Changing a nanobody against a TlpA family disulfide reductase

The target is a TlpA family protein disulfide reductase from Sphingobacteriaceae, possibly a single domain of it.

Target sequence: MELSAQNLHSYKLITTKNDTLSRANLEEKIVLLNFWFIGCYPCMKEIPELNKIALSYKDRIMFIAISKDNSKEQINYFIKKFPFLFTQVLPNEELSKSLEITLYPTNILFNKDGKVVFKAEGYTENNLDSLKREIEKLIK

Starting nanobody, numbered sequentially along its chain: DVQLQASGGGSVQAGGSLRLSCVASQNVSDFLFMGWYRQVPGSQRERVALIFGPFTRYAGSVEGRFTISRDNAKNSIYLQMNNLKPEDSAVYYCRAIAGGDYWGQGTQVTVSS

Predicted starting complex, target first:
Amino acid sequence: MELSAQNLHSYKLITTKNDTLSRANLEEKIVLLNFWFIGCYPCMKEIPELNKIALSYKDRIMFIAISKDNSKEQINYFIKKFPFLFTQVLPNEELSKSLEITLYPTNILFNKDGKVVFKAEGYTENNLDSLKREIEKLIK
Amino acid sequence: DVQLQASGGGSVQAGGSLRLSCVASQNVSDFLFMGWYRQVPGSQRERVALIFGPFTRYAGSVEGRFTISRDNAKNSIYLQMNNLKPEDSAVYYCRAIAGGDYWGQGTQVTVSS
């Protein structure tokens, strides 16, 4: 199944601030989705580098982290101890099922046309390097 | 470097109780995350219980029967296991996450019917 960034708003993505992500947040934007959960050590290993990427492209890419199964309160506690600069979204089983998320972390990059241009499962240095290269291609 | 020493395993009849202990080589309040996992031969380790800050989480199969707790003064976490069933038989491992991912050596729990 092929999902686009324009379709993401149809999944009612609720942030830890109780906002729903709008069509305007997602349409015609480069979007990076990250799937993670508290207790996922490989997820934690990549977060510092993801934060650097988020800071470098703050106004150019929409950065979204979607938790597998954590409550708003748990996510807020975690971020106080271990900063994660992506927009934090509560669990959404329908989206996770549609994107066939079975491994963590998973990073999915959408271009401005809403098409998937990169997907990586698991943490490796190679996966992070490939993500950075794909972002640079899109930003040019 | 963090070392974790798990203990408290043993043999017990179904319906019985055991208390597992995990002693850390440094202050347990410094860990972001600690927990208990279990493994039967031929299977992957499965999460049993987690503690992080004021929060706990349990596998559905043990909820209501098992309780994770922390004692900062003894640098320890515990798993109180009540109403044990044969399917709870496994090697139990404690885990901690701080700057790294640390595991104890495991302690065997055997529940006979």

Every structure and every statement about binding here comes from computation, not from measurement.

What happens when the binder takes G100L in CDR3? Predicted binding is weaker, and the starting design remains the current lead. The glycine only grazes target Y41, and the leucine does no more, although binder R57 settles against target D69. A greasy side chain with nothing to cover may be a liability, but the contacts do not explain the loss.

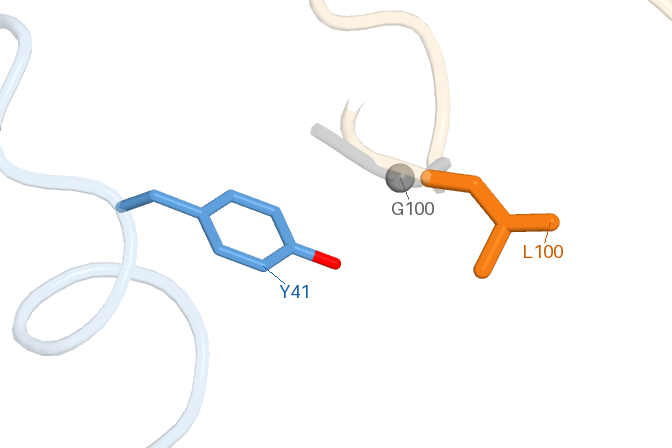
G100L beside target Y41, with the old side chain gray, the new one orange and target residues blue. Throughout, dashed lines are the polar contacts of just the one model drawn; the description keeps to bonds found in a majority of the models.

How does the binder fare with G53T/R95K, in CDR2 and CDR3? Predicted binding is much weaker, and the mutant is dropped. Originally G53 lies lightly against target Y77, while R95 brushes target G39 and Y41. The mutant has no reliable modelled placement, so there are no new contacts to compare, and neither change can be blamed alone.

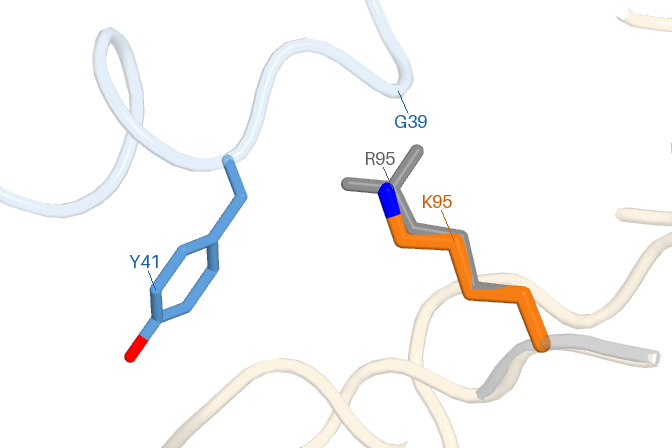
R95K near target G39 and Y41, with the mutant laid onto the earlier design's pose.

What does G99P do in the binder's CDR3? It makes predicted binding stronger, and this mutant becomes the current lead. The glycine skims target Y41, whereas the proline also comes lightly up to M44 and F82. Elsewhere, binder F33 gains contact with target M44, binder R47 with target F37 and binder F52 with target Y77, while binder L32 leaves target F78. Proline restricts the backbone, so it may steady the loop in a useful shape.

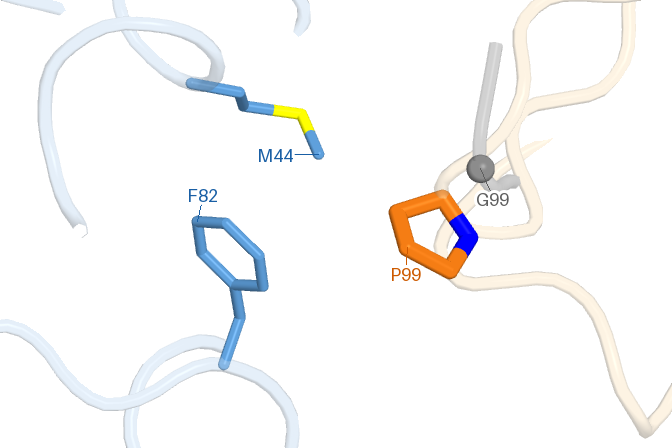
G99P with target M44 and F82.

Where does F33L/R57K, in CDR1 and CDR2, take the binder? Predicted binding is stronger, and both changes enter the current lead. Binder L33 stays against target G39 but lacks the phenylalanine's contact with M44. Binder K57 still rests on target D69 and hydrogen-bonds to its backbone, though the arginine's salt bridge is gone. Binder R95 gains a hydrogen bond to the backbone of target G39, and binder R47 leaves target F37. The smaller side chains may let the surfaces settle differently, but the credit belongs to the pair.

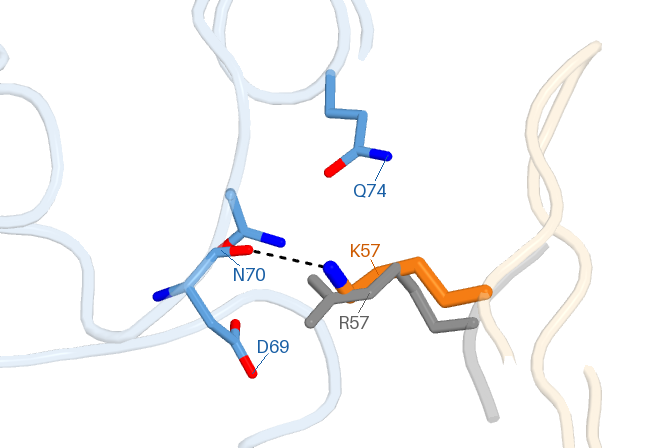
R57K with target D69, N70 and Q74.

What follows from F55L in the binder's CDR2? Predicted binding is about the same, so the current lead keeps F55. Leucine lies against the same helical target residues as the ring, E73, Q74 and Y77, which suggests that nonpolar bulk matters here more than aromaticity. Among other small shifts, the hydrogen bond to the backbone of target G39 passes from binder R95 to binder Y37.

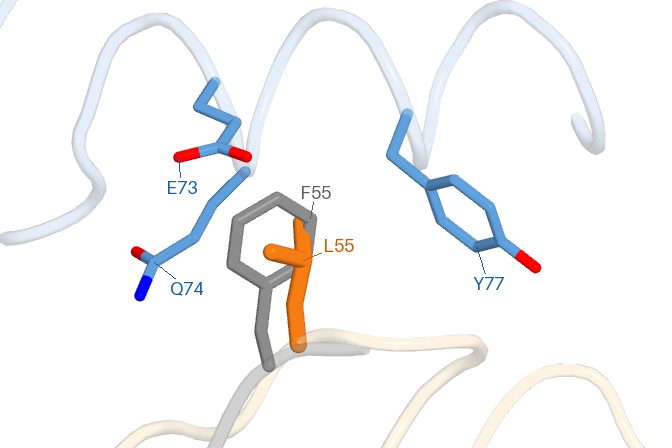
F55L against target E73, Q74 and Y77.

How does the binder respond to P54D/K57S, both in CDR2? This mutant has weaker predicted binding and is set aside. P54 rests on target Y77, but the aspartate finds no lasting partner. The short serine loses the lysine's packing and backbone hydrogen bond at target D69, and merely brushes Q74. New contacts elsewhere, with target F37, G39 and F78, apparently do not compensate. Either change, or both, could be responsible.

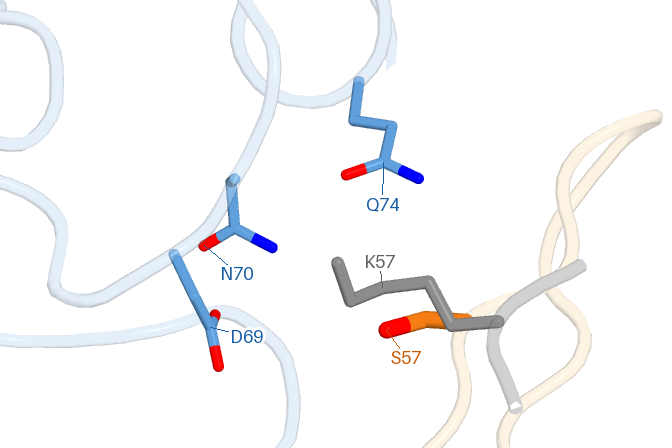
K57S with target D69, N70 and Q74.

What comes of G53D on its own in the binder? Predicted binding is much weaker, and the current lead keeps its glycine. The light touch on target Y77 gives way to a complex that cannot be modelled with confidence. A residue with little contact can still matter: this CDR2 turn may need a backbone shape that glycine adopts easily, or may lack room for a side chain.

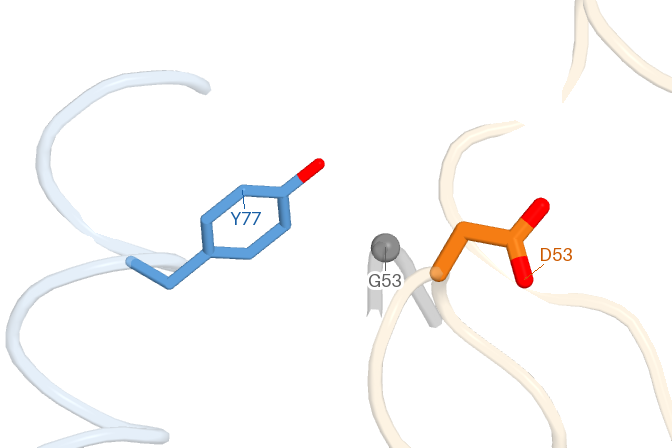
G53D near target Y77.

What is the effect of G100Q in the binder's CDR3? Predicted binding hardly moves, and the change is not kept. Glutamine, like glycine, only skims target Y41. Binder P99 sits more firmly on target F82, while binder R95 loses its hydrogen bond to target G39. A polar side chain may suit this peripheral spot better than leucine, though leucine was tried in an earlier design.

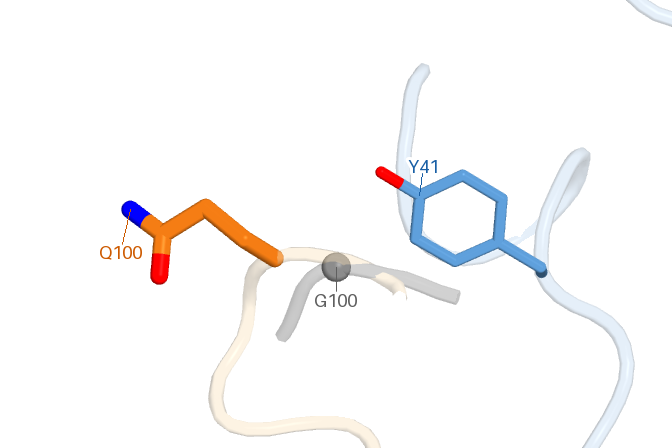
G100Q beside target Y41.

What does the CDR3 pair R95N/P99H do to the binder? Predicted binding stays about level, and the current lead stands. Asparagine loses the arginine's hydrogen bond to the backbone of target G39, and histidine grazes target Y41 much as proline does. Meanwhile R47, in the binder's framework, meets target F37 and hydrogen-bonds to the backbone of I38. One hold on this target loop may be replacing another, though the two changes could also offset each other.

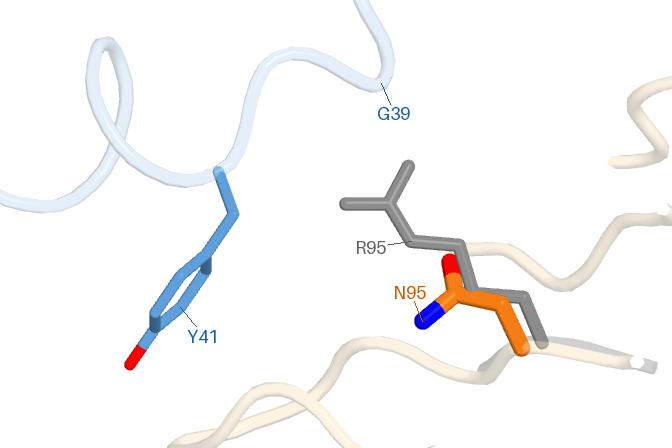
R95N near target G39 and Y41.

How about G100R in the binder? There is no real change in predicted binding, so glycine stays. Even this long, charged side chain only brushes target Y41, and no contacts shift elsewhere. As with glutamine, it probably points mostly into solvent.

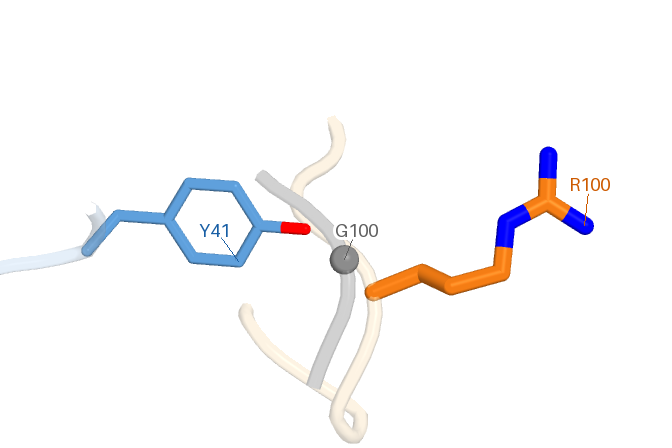
G100R beside target Y41.

What happens with G53K in the binder's CDR2? Much weaker predicted binding leaves the current lead in place. The glycine sits just at target Y77, while the lysine mutant has no dependable placement. Since an acid and a base each have this effect alone, crowding or backbone strain is a likelier cause than the sign of the charge. That would also fit the earlier mutant containing threonine here.

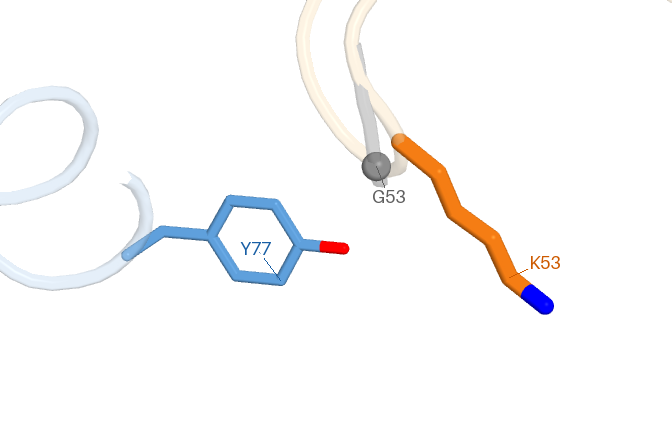
G53K near target Y77.

How does F55N/G100L, spanning CDR2 and CDR3, affect the binder? Predicted binding is much weaker, and neither change is kept. In the current lead, F55 covers target E73, Q74 and Y77, and G100 grazes target Y41, but the mutant cannot be placed reliably. Small, polar asparagine is plausibly a poor substitute for the ring. However, G100L alone weakened predicted binding in the starting design, so both may contribute.

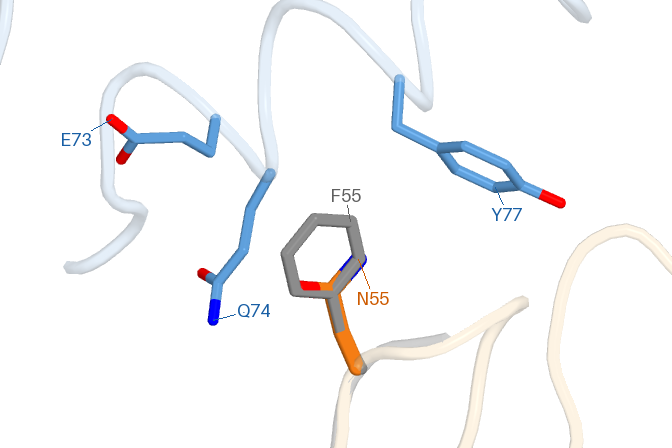
F55N near target E73, Q74 and Y77, with the mutant laid onto the earlier design's pose.

And what of F55R/G100N at the same binder positions? The mutant is discarded, with much weaker predicted binding. No trustworthy modelled complex remains to show what replaces the contacts with the target's E73, Q74 and Y77, or the touch on Y41. Arginine might seem a natural partner for E73, but it lacks the nonpolar character shared by phenylalanine and leucine. Because binder position 100 accepts other polar residues, suspicion falls on F55R, although it is not tested alone.

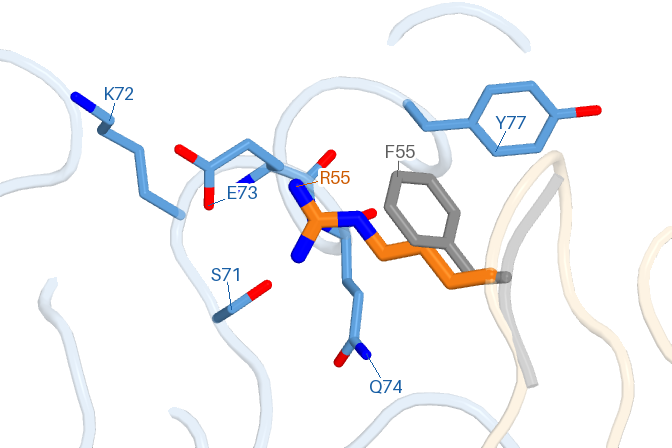
F55R near target E73, Q74 and Y77, with the mutant laid onto the earlier design's pose.

What does D101E do in the binder's CDR3? Predicted binding becomes stronger, and the change joins the current lead. Both acids lie against Y41, in a target helix, and no new contact accounts for the gain. The extra methylene may fit the ring better or give the charge a more comfortable position.

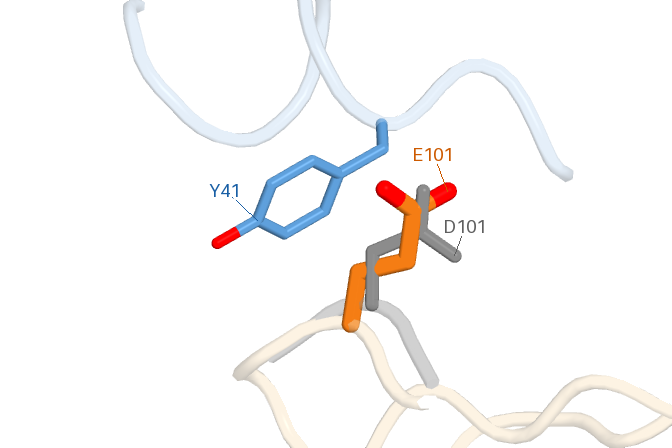
D101E against target Y41.

What if the binder takes E101L at that same spot? Predicted binding is much weaker, so glutamate stays. Leucine keeps the contact with target Y41 and adds one with K45. Elsewhere, contacts form with target F37 and F78, and binder Y37 replaces binder R95 in bonding to target G39. More contact evidently need not help. With target K45 nearby, the negative charge may be valuable, although no salt bridge to it is seen.

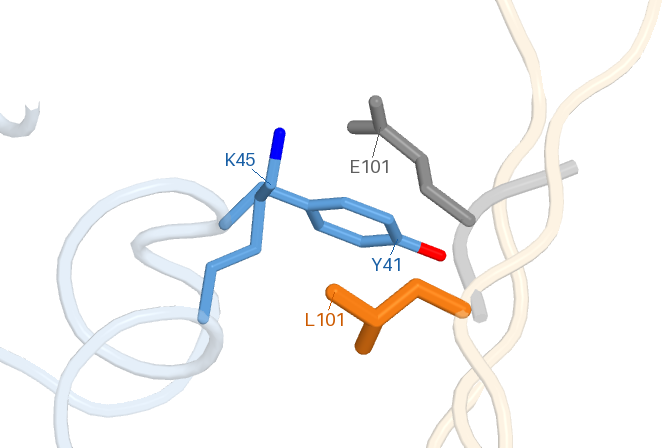
E101L with target Y41 and K45.

How does L33I play out in the binder's CDR1? Predicted binding is essentially unchanged, and the current lead retains leucine. By now L33 only skims target G39, whereas isoleucine rests on neighbouring I38, and binder R47 regains target F37. Either aliphatic shape seems acceptable beside this target loop.

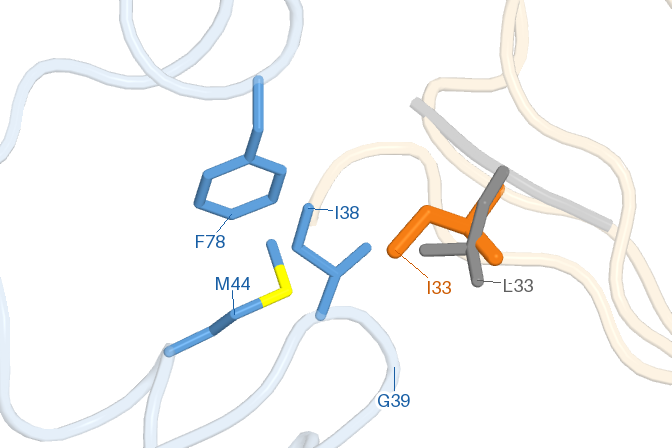
L33I with target I38, G39, M44 and F78.

What results from F52L/K57R in the binder's CDR2? Predicted binding is weaker, and the pair is not adopted. Binder L52 keeps target I38 and Y77 but trades Q74 for F78. Binder R57 keeps the backbone hydrogen bond to target D69, restores the salt bridge and reaches Q74. Binder L32 shifts from target F82 to M44 and F78. The phenylalanine may fill its space better, or lysine may be preferable at 57; this mutant cannot separate the two.

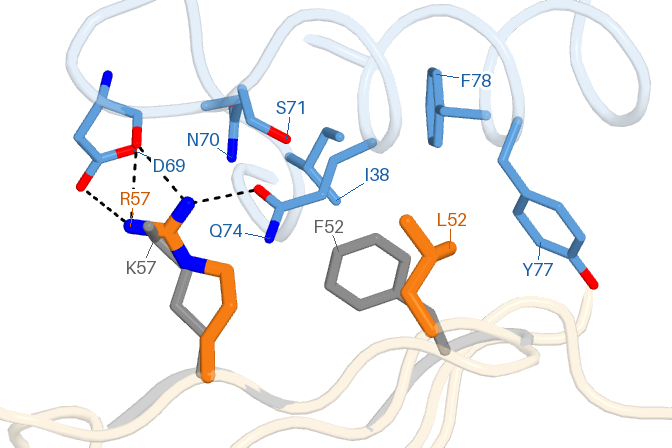
F52L/K57R with target residues including I38, D69, Q74, Y77 and F78.

What does T56A do in the binder's CDR2? Predicted binding remains much as it was, and the change is left out. Threonine only brushes target Q74, and alanine has no steady partner, so this side chain appears to contribute little.

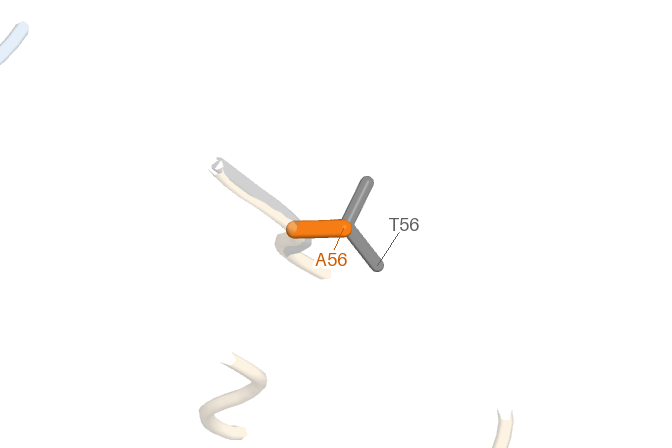
T56A, with no target residue close enough to be drawn.

The best design overall carries F33L/R57K/G99P/D101E. Its predicted binding is much stronger than that of the starting nanobody, and its interface is modelled with confidence.

Final sequence: DVQLQASGGGSVQAGGSLRLSCVASQNVSDFLLMGWYRQVPGSQRERVALIFGPFTKYAGSVEGRFTISRDNAKNSIYLQMNNLKPEDSAVYYCRAIAPGEYWGQGTQVTVSS

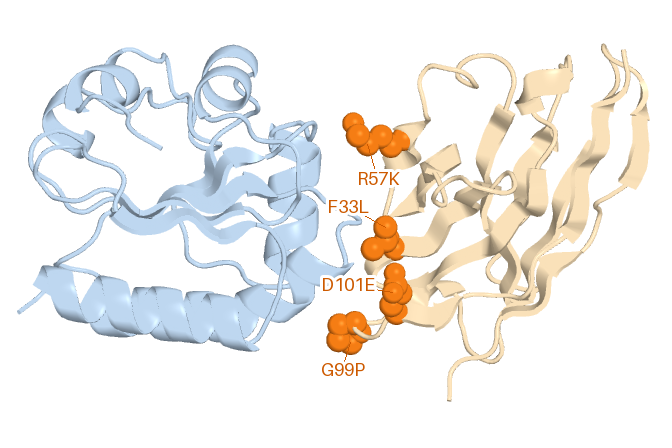
The whole final complex, with the target pale blue, the binder pale orange and side chains that differ from the start as orange spheres.

The predictions favor a binder that covers the target helix bearing E73, Q74 and Y77 with nonpolar side chains. That means phenylalanine or leucine at binder position 55, alongside P54 and F52, which also reaches target I38. Glycine is favored at binder position 53. At target D69, the best design uses K57 for a backbone hydrogen bond and framework R47 for a salt bridge.

Against target Y41, the predictions favor an acid at binder position 101, glutamate over aspartate, with proline at 99 preferred to glycine. Binder I97 lies on target Y41 and M44, and binder L32 on target K81 and F82, though neither was varied. Leucine or isoleucine serves at binder position 33, and the hydrogen bond from binder R95 to target G39 appears replaceable.

The predictions argue against adding a side chain at binder position 53 and against leucine at 100 or 101. Less certainly, because these changes came in pairs, they also argue against polar residues at 55, aspartate at 54, serine at 57 and leucine at 52.